# Designing a minibinder against a PDDEXK-like domain

The target was a putative exodeoxyribonuclease 8 PDDEXK-like domain-containing protein from Planctomycetota, possibly a single domain of it. Its site combined largely hydrophobic strand surfaces with flanking loops.

Target sequence: MRIDYFSPASGGGIVDLKTCDDLTYFEADARRYGYAHQLAFYRAVLAVARGGELFPVHLIAIEKKPPFRCGVWRFHDDALASAQRENEAAIARLRECQSRDQWPSGYEEARVFDFI

Starting binder, 65 residues in three helices: MTLEEALKILKEIDKRGDGSITEAVYDIVLEIVDDDDEDEEEEEELEQVIINAVKALARIGLGLQ

Predicted starting complex, target first:
Amino acid sequence: MRIDYFSPASGGGIVDLKTCDDLTYFEADARRYGYAHQLAFYRAVLAVARGGELFPVHLIAIEKKPPFRCGVWRFHDDALASAQRENEAAIARLRECQSRDQWPSGYEEARVFDFI
Amino acid sequence: MTLEEALKILKEIDKRGDGSITEAVYDIVLEIVDDDDEDEEEEEELEQVIINAVKALARIGLGLQ
């Protein structure tokens, strides 16, 4: 995945462009597709390359059909930090699975629905 | 906003950034063309996509210098 736009100058940071079918559902789509985790990963990688600075992140979604509505979001720093911690935990788990040649899914035991 | 004005703004944003926002916008246009029905797309609709994307970039403060 490439970064669509990056500016080290203030106000720029990371900007990513996505399409969507319906802007009304885009926030749910973003959670479902893991855009916070994707962009937190890019931000973390860029921070390493740029001496540790954590840049702001904006996401733009453009509807694929007329009138081609556009939405603009800025990710809250706390949300990106949380996503980054989750990314780091997932990487640690992946490294452990590779070292042991074991790949548990997390569904090895029966689960209980506890909501109505 | 006209297409010509939007394209000038994209060039200004590219000059100040380290990415290729113009290419990213064109990729969005191409994605819409490929995903659309086989009805012939109006050139005005594709121009509106570019204009709308540039307006969104301006809301972040890009290209307003």

The target's strands presented Val15, Leu17, Thr19, Ile60, Ile62, Cys70 and Val72, while its loops included Arg2 to Ser7 and Lys64 to Phe68. Each candidate carried substitutions in the binder and was compared with the best so far, the working design. All structures and effects here were predicted by a structural model and, though plausible, were not verified by experiment.

## 1. Position 52

N52V was predicted to be tolerated, without gain, and was not kept. In helix 3, binder Asn52 had hydrogen-bonded to the backbone of target Pro67 and Phe68. Valine instead packed against target Ile62 and Cys70, apparently an even trade of polar for hydrophobic contact.

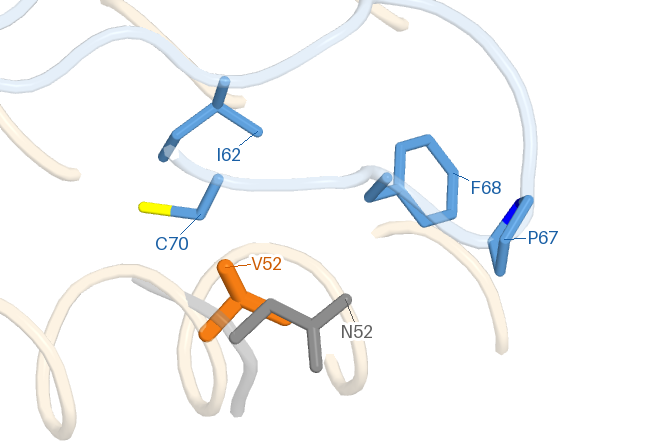
N52V beside target Ile62, Pro67, Phe68 and Cys70, with the old side chain gray, the new one orange and target residues blue. In every panel, a dashed line is a polar contact in that particular model; the text counts only contacts that most of the models share.

## 2. Positions 21, 31, 45 and 53

With I21A, E31D, E45K and A53E, the candidate was far inferior by the score and was dropped. The model could not place it reliably. Shortening binder Ile21 and Glu31 may have weakened their contacts with target Tyr5 and Thr19, and Glu53 put charge near hydrophobic target Ile62, but no single cause was isolated.

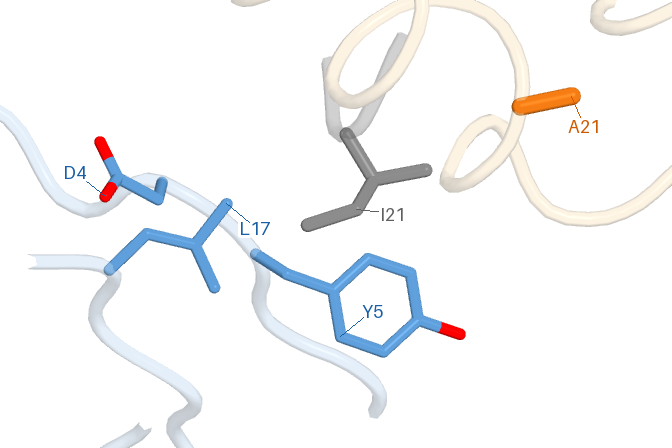
I21A near target Asp4, Tyr5 and Leu17, with the variant laid onto the earlier design's pose.

## 3. Position 53

A53L was predicted to be advantageous and entered the working design. Binder Ala53, in helix 3, had scarcely reached target Ile62 and Cys70. Leucine packed against that isoleucine, probably filling space over the hydrophobic strands. Binder Val49 also gained contact with target Ile62, while binder Ile28 lost it.

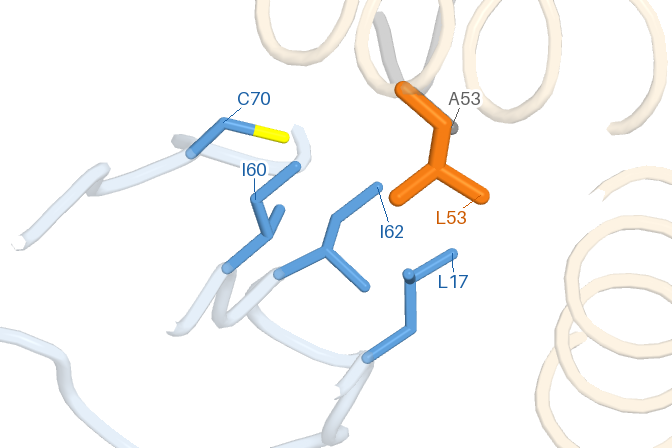
A53L among target Leu17, Ile60, Ile62 and Cys70.

## 4. Positions 23, 31, 56 and 62

E23R, E31V, A56L and L62G made the candidate much less likely to bind, by the model, and were discarded. No dependable binding pose emerged. Binder Val31 could not reproduce glutamate's hydrogen bond to target Thr19 or salt bridge to target Lys64, and Gly62 lacked a side chain for target Val15. Binder Arg23 near target Arg2, or bulkier Leu56, may also have contributed.

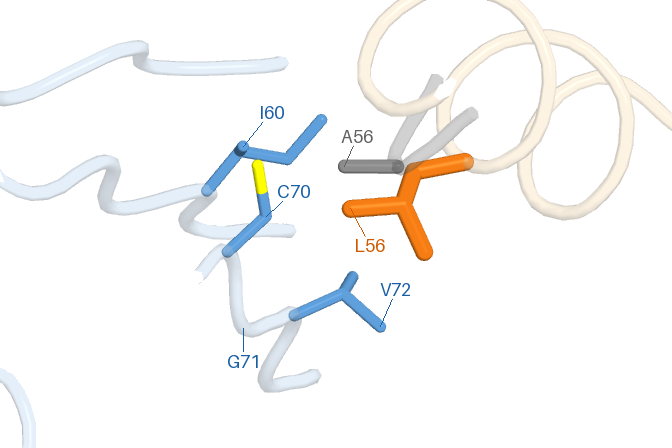
A56L beside target Ile60, Cys70 and Val72.

## 5. Position 18

D18N left the score about level and was not adopted. In the binder's first loop, Asp18 had only grazed target Tyr5. Asparagine, which can donate hydrogen bonds, bonded to the backbone of target Ile3 and packed against target Tyr5 and Phe6. Meanwhile binder Leu62 lost target Val15, possibly offsetting these gains.

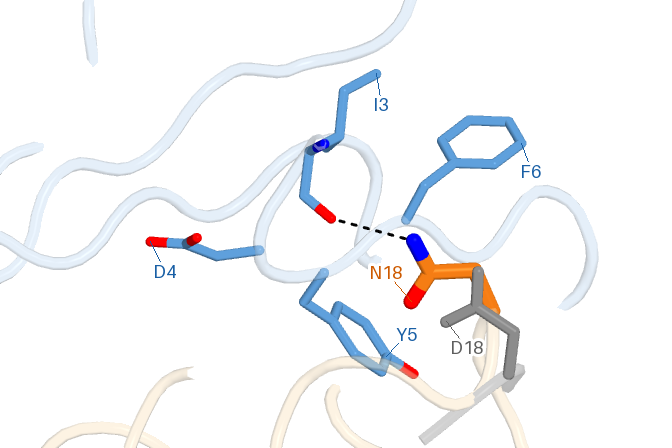
D18N alongside target Ile3, Asp4, Tyr5 and Phe6.

## 6. Positions 24, 32, 53 and 62

The combination A24S, I32F, L53Y and L62E was predicted to be severely damaging and was rejected. Binder Ser24 and Tyr53 hydrogen-bonded to target Asp4, but Tyr53 left target Ile62 for Leu17 and Ile60. Binder Phe32 lost target Phe68, and Glu62 lost target Val15. The new polar bonds apparently could not repay the disrupted packing.

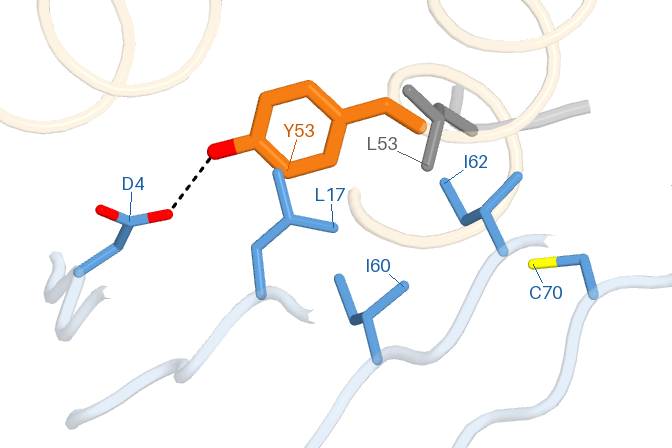
L53Y amid target Asp4, Leu17, Ile60 and Ile62.

## 7. Positions 24, 36, 45 and 65

A24R, D36L, E45S and Q65N proved superior by the score, and all joined the working design. In helix 2, binder Arg24 retained alanine's packing on target Asp4 and Leu17 and added a hydrogen bond to the latter's backbone. Binder Ser45 still touched target Phe68, while Leu36 and Asn65 made no lasting contact. Arginine's reach offered a plausible explanation, though it was never tested alone.

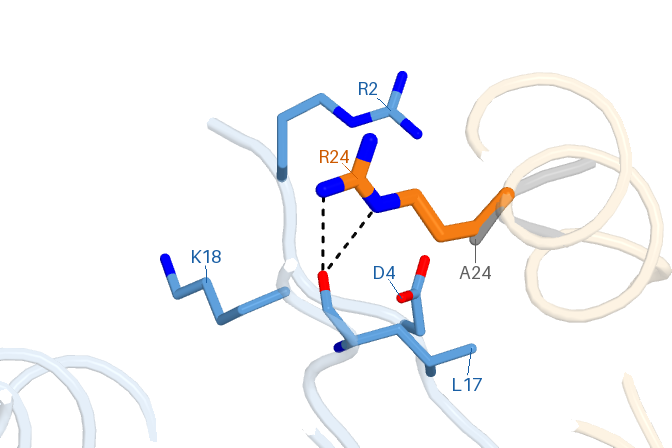
A24R near target Arg2, Asp4, Leu17 and Lys18.

## 8. Positions 16, 27, 52 and 62

A candidate bearing R16N, D27Y, N52I and L62I was less likely to bind, by the model, and was set aside. Binder Tyr27 forfeited aspartate's salt bridge to target Arg2, and Ile52 exchanged hydrogen bonds for packing on target Ile62, Phe68 and Cys70. Binder Ile62 gained contacts, while Asn16 stayed marginal. Since valine had been tolerated at 52, the lost salt bridge was a reasonable but unproven suspect.

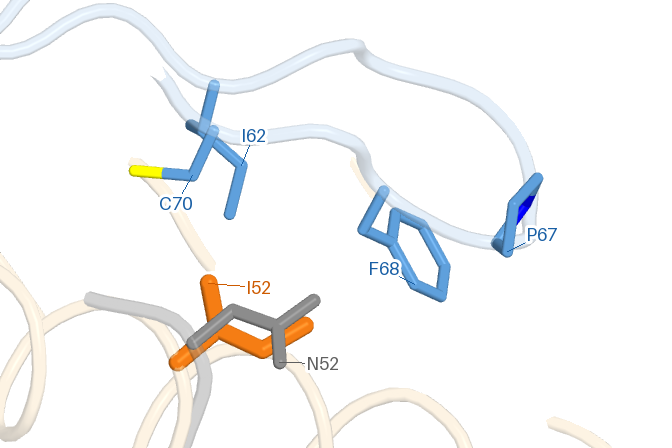
N52I against target Ile62, Pro67, Phe68 and Cys70.

## 9. Positions 28 and 56

Together, I28A and A56N were far inferior by the score, so the working design stood. Binder Ile28 had rested on target Leu17 and Thr19, which alanine could not reach. Binder Asn56 placed a polar amide against target Ile60, Cys70 and Val72. Either lost packing or poorly satisfied polarity could have been responsible.

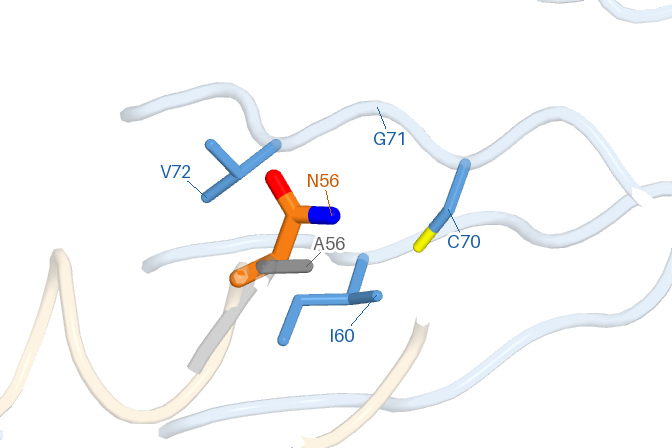
A56N facing target Ile60, Cys70 and Val72.

## 10. Position 59

R59H was predicted to be neutral and was not retained. Near the end of helix 3, binder His59 packed on target Val72 as arginine had, suggesting that this contact did not require a full positive charge.

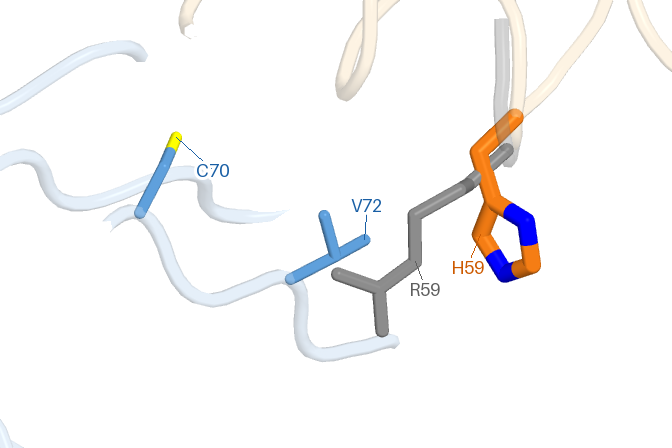
R59H next to target Cys70 and Val72.

## 11. Position 59

With R59N, the candidate was about as likely to bind, by the model, and the working design stayed. The shorter binder Asn59 hardly reached target Val72, and binder Ile60 lost target Ile60 and Val72. New contacts from the binder's second loop to target Lys65 and Phe68 may have compensated.

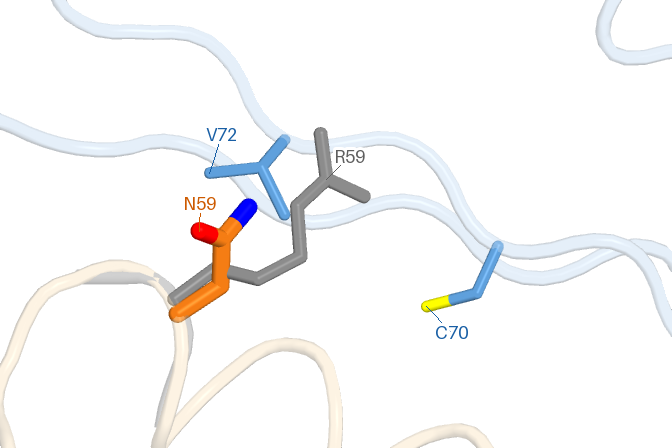
R59N near target Cys70 and Val72.

## 12. Positions 45 and 56

S45A and A56G were predicted to be tolerated but no better, and were not kept. Binder Ala45 preserved contact with target Phe68, so serine's hydroxyl seemed dispensable. Binder Gly56 gave up most of alanine's packing on target Ile60, suggesting that a very small residue sufficed there.

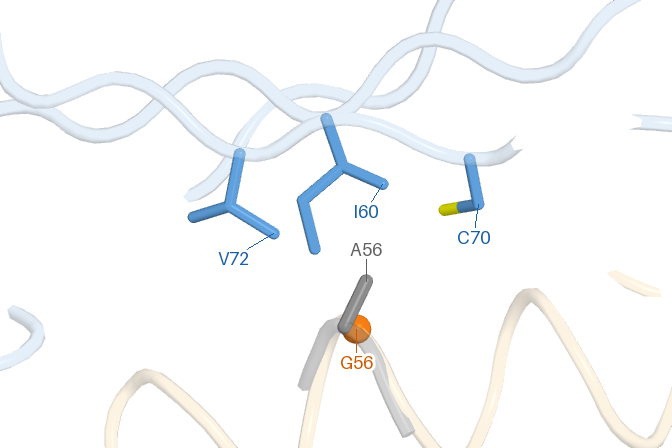
A56G opposite target Ile60, Cys70 and Val72.

## 13. Positions 13, 20, 48 and 56

I13W, S20K, Q48I and A56W were inferior by the score and were abandoned. Binder Trp13 and Lys20 only brushed the target, and Ile48 kept glutamine's contact with target Phe68. Binder Trp56 engaged target Cys70 and Val72 in place of Ile60, while binder Asn52 lost its bond to target Pro67. The large ring may have disturbed the seating of helix 3, though its effect was not isolated.

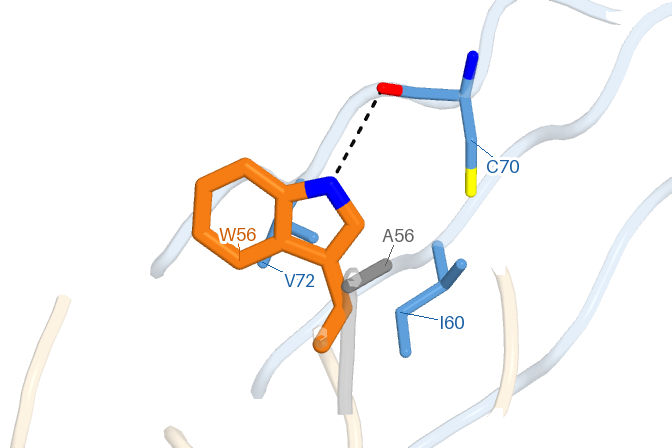
A56W beside target Ile60, Cys70 and Val72.

## 14. Position 63

G63I made no real difference to the score and was not carried forward. In the binder's tail, neither glycine nor isoleucine held a steady target contact, so the added hydrophobic group probably had nothing to cover.

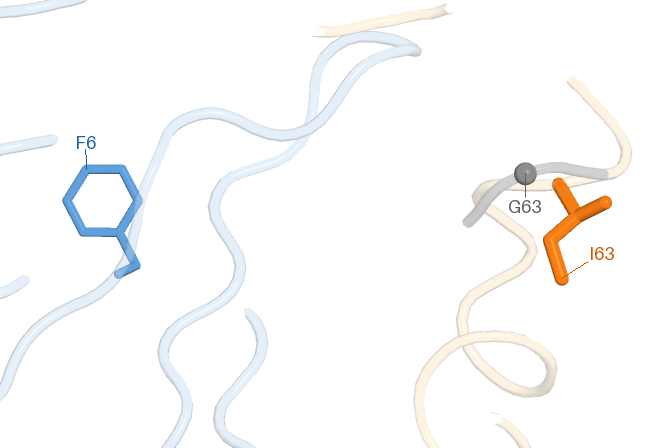
G63I shown with target Phe6.

## 15. Position 45

S45Q was predicted to be tolerated, leaving the working design unchanged. Binder Gln45, early in helix 3, lay against target Phe68 as glutamate, serine and alanine had. This contact appeared undemanding about side-chain length.

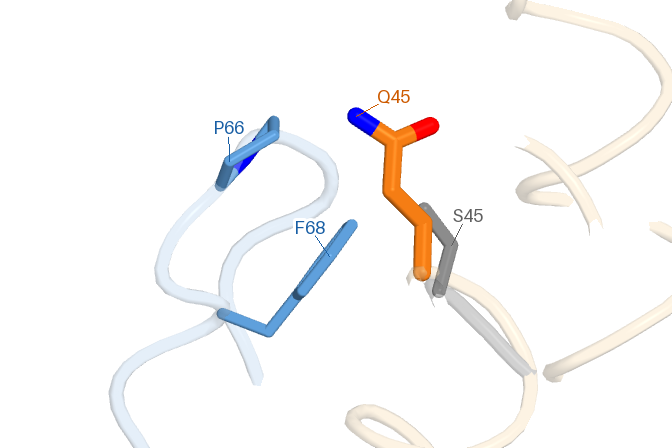
S45Q near target Pro66 and Phe68.

## 16. Position 36

L36F was predicted to be damaging and was rejected. In the binder's second loop, Leu36 had lacked a steady partner, whereas phenylalanine packed on target Phe68. Aromatic rings often pair favorably, so the contacts did not explain this result.

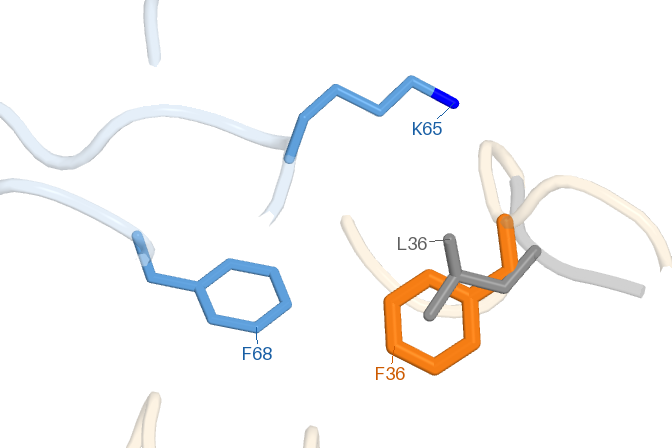
L36F beside target Lys65 and Phe68.

## 17. Position 52

For N52H the score was essentially unchanged, and asparagine stayed. Binder His52 kept the hydrogen bond to the backbone of target Phe68 and packed on that residue, but lost the bond to target Pro67. Ring packing seemingly made up the difference.

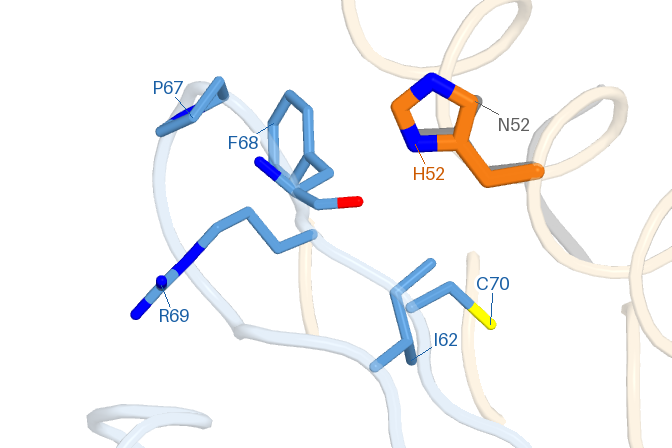
N52H among target Ile62, Pro67, Phe68 and Cys70.

## 18. Positions 18 and 59

D18N with R59M made the candidate more likely to bind, by the model, and both entered the working design. Binder Asn18 hydrogen-bonded to the backbone of target Ile3 and Phe6 and packed on target Tyr5. Binder Met59 replaced arginine on target Val72 with a nonpolar chain. Binder Arg16, Leu36 and Asp37 also gained contacts with target Ser7, Phe68 and Lys65, respectively. D18N alone had been neutral in an earlier background, so methionine or the combination may have mattered.

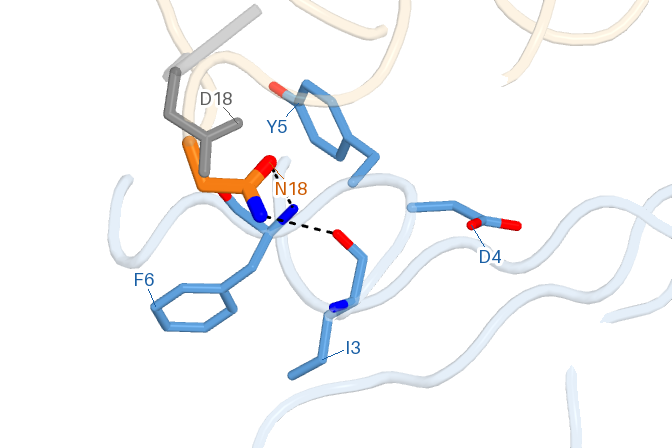
D18N against target Ile3, Asp4, Tyr5 and Phe6.

## 19. Positions 18 and 49

N18L and V49I were predicted to be tolerated, with no advantage, and were not adopted. Binder Leu18 lost the hydrogen bond to target Ile3 but packed on target Phe6 and kept the backbone pairing with it, which needs no polar side chain. Binder Ile49 matched valine's contacts with target Ile62 and Phe68.

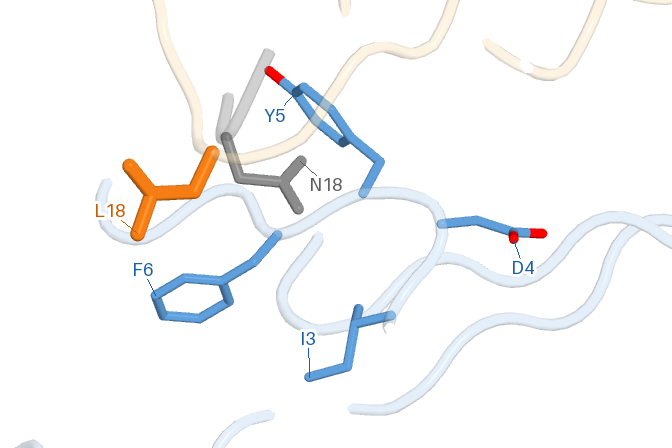
N18L alongside target Ile3, Asp4, Tyr5 and Phe6.

## The final design and the target's preferences

Candidate 18 was the best overall, far superior to the start by the score and with a confidently predicted interface. It carried D18N, A24R, D36L, E45S, A53L, R59M and Q65N.

Final sequence: MTLEEALKILKEIDKRGNGSITERVYDIVLEIVDDLDEDEEEEESLEQVIINLVKALAMIGLGLN

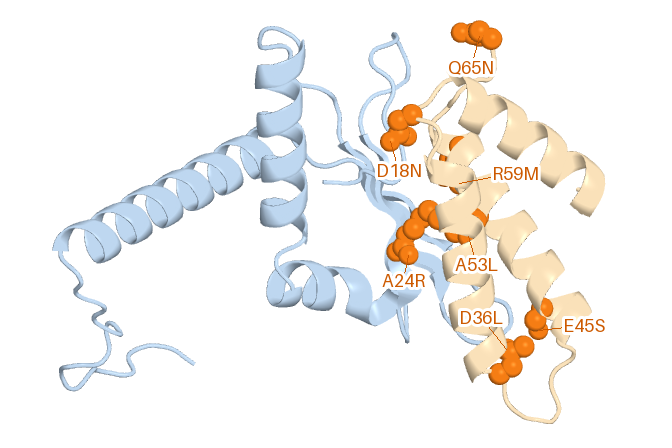
The final complex, with the target pale blue, the binder pale orange and side chains differing from the start as orange spheres.

The predictions favored aliphatic side chains over the target's strands. The clearest case was binder Leu53 on target Leu17 and Ile62, the only substitution predicted to help on its own. Binder Ile28, Val49, Leu57, Met59, Ile60 and Leu62 extended this surface, with a small residue at 56. Binder Ile21 covered target Tyr5, and Ile32 met target Phe68.

Around this core, the favored design used polar groups with specific partners: binder Asn18 and Asn52 on target backbone, Arg24 bridging to target Asp4, and Glu31 bonding to target Thr19. Binder positions 18, 45, 52 and 59 accepted varied chemistry.

The predictions argued most directly against phenylalanine at binder position 36. Less certainly, because these substitutions came in groups, they disfavored glutamate or tyrosine at 53, residues larger than alanine at 56, trimming Ile21 or Ile28, and replacing Asp27 or Glu31.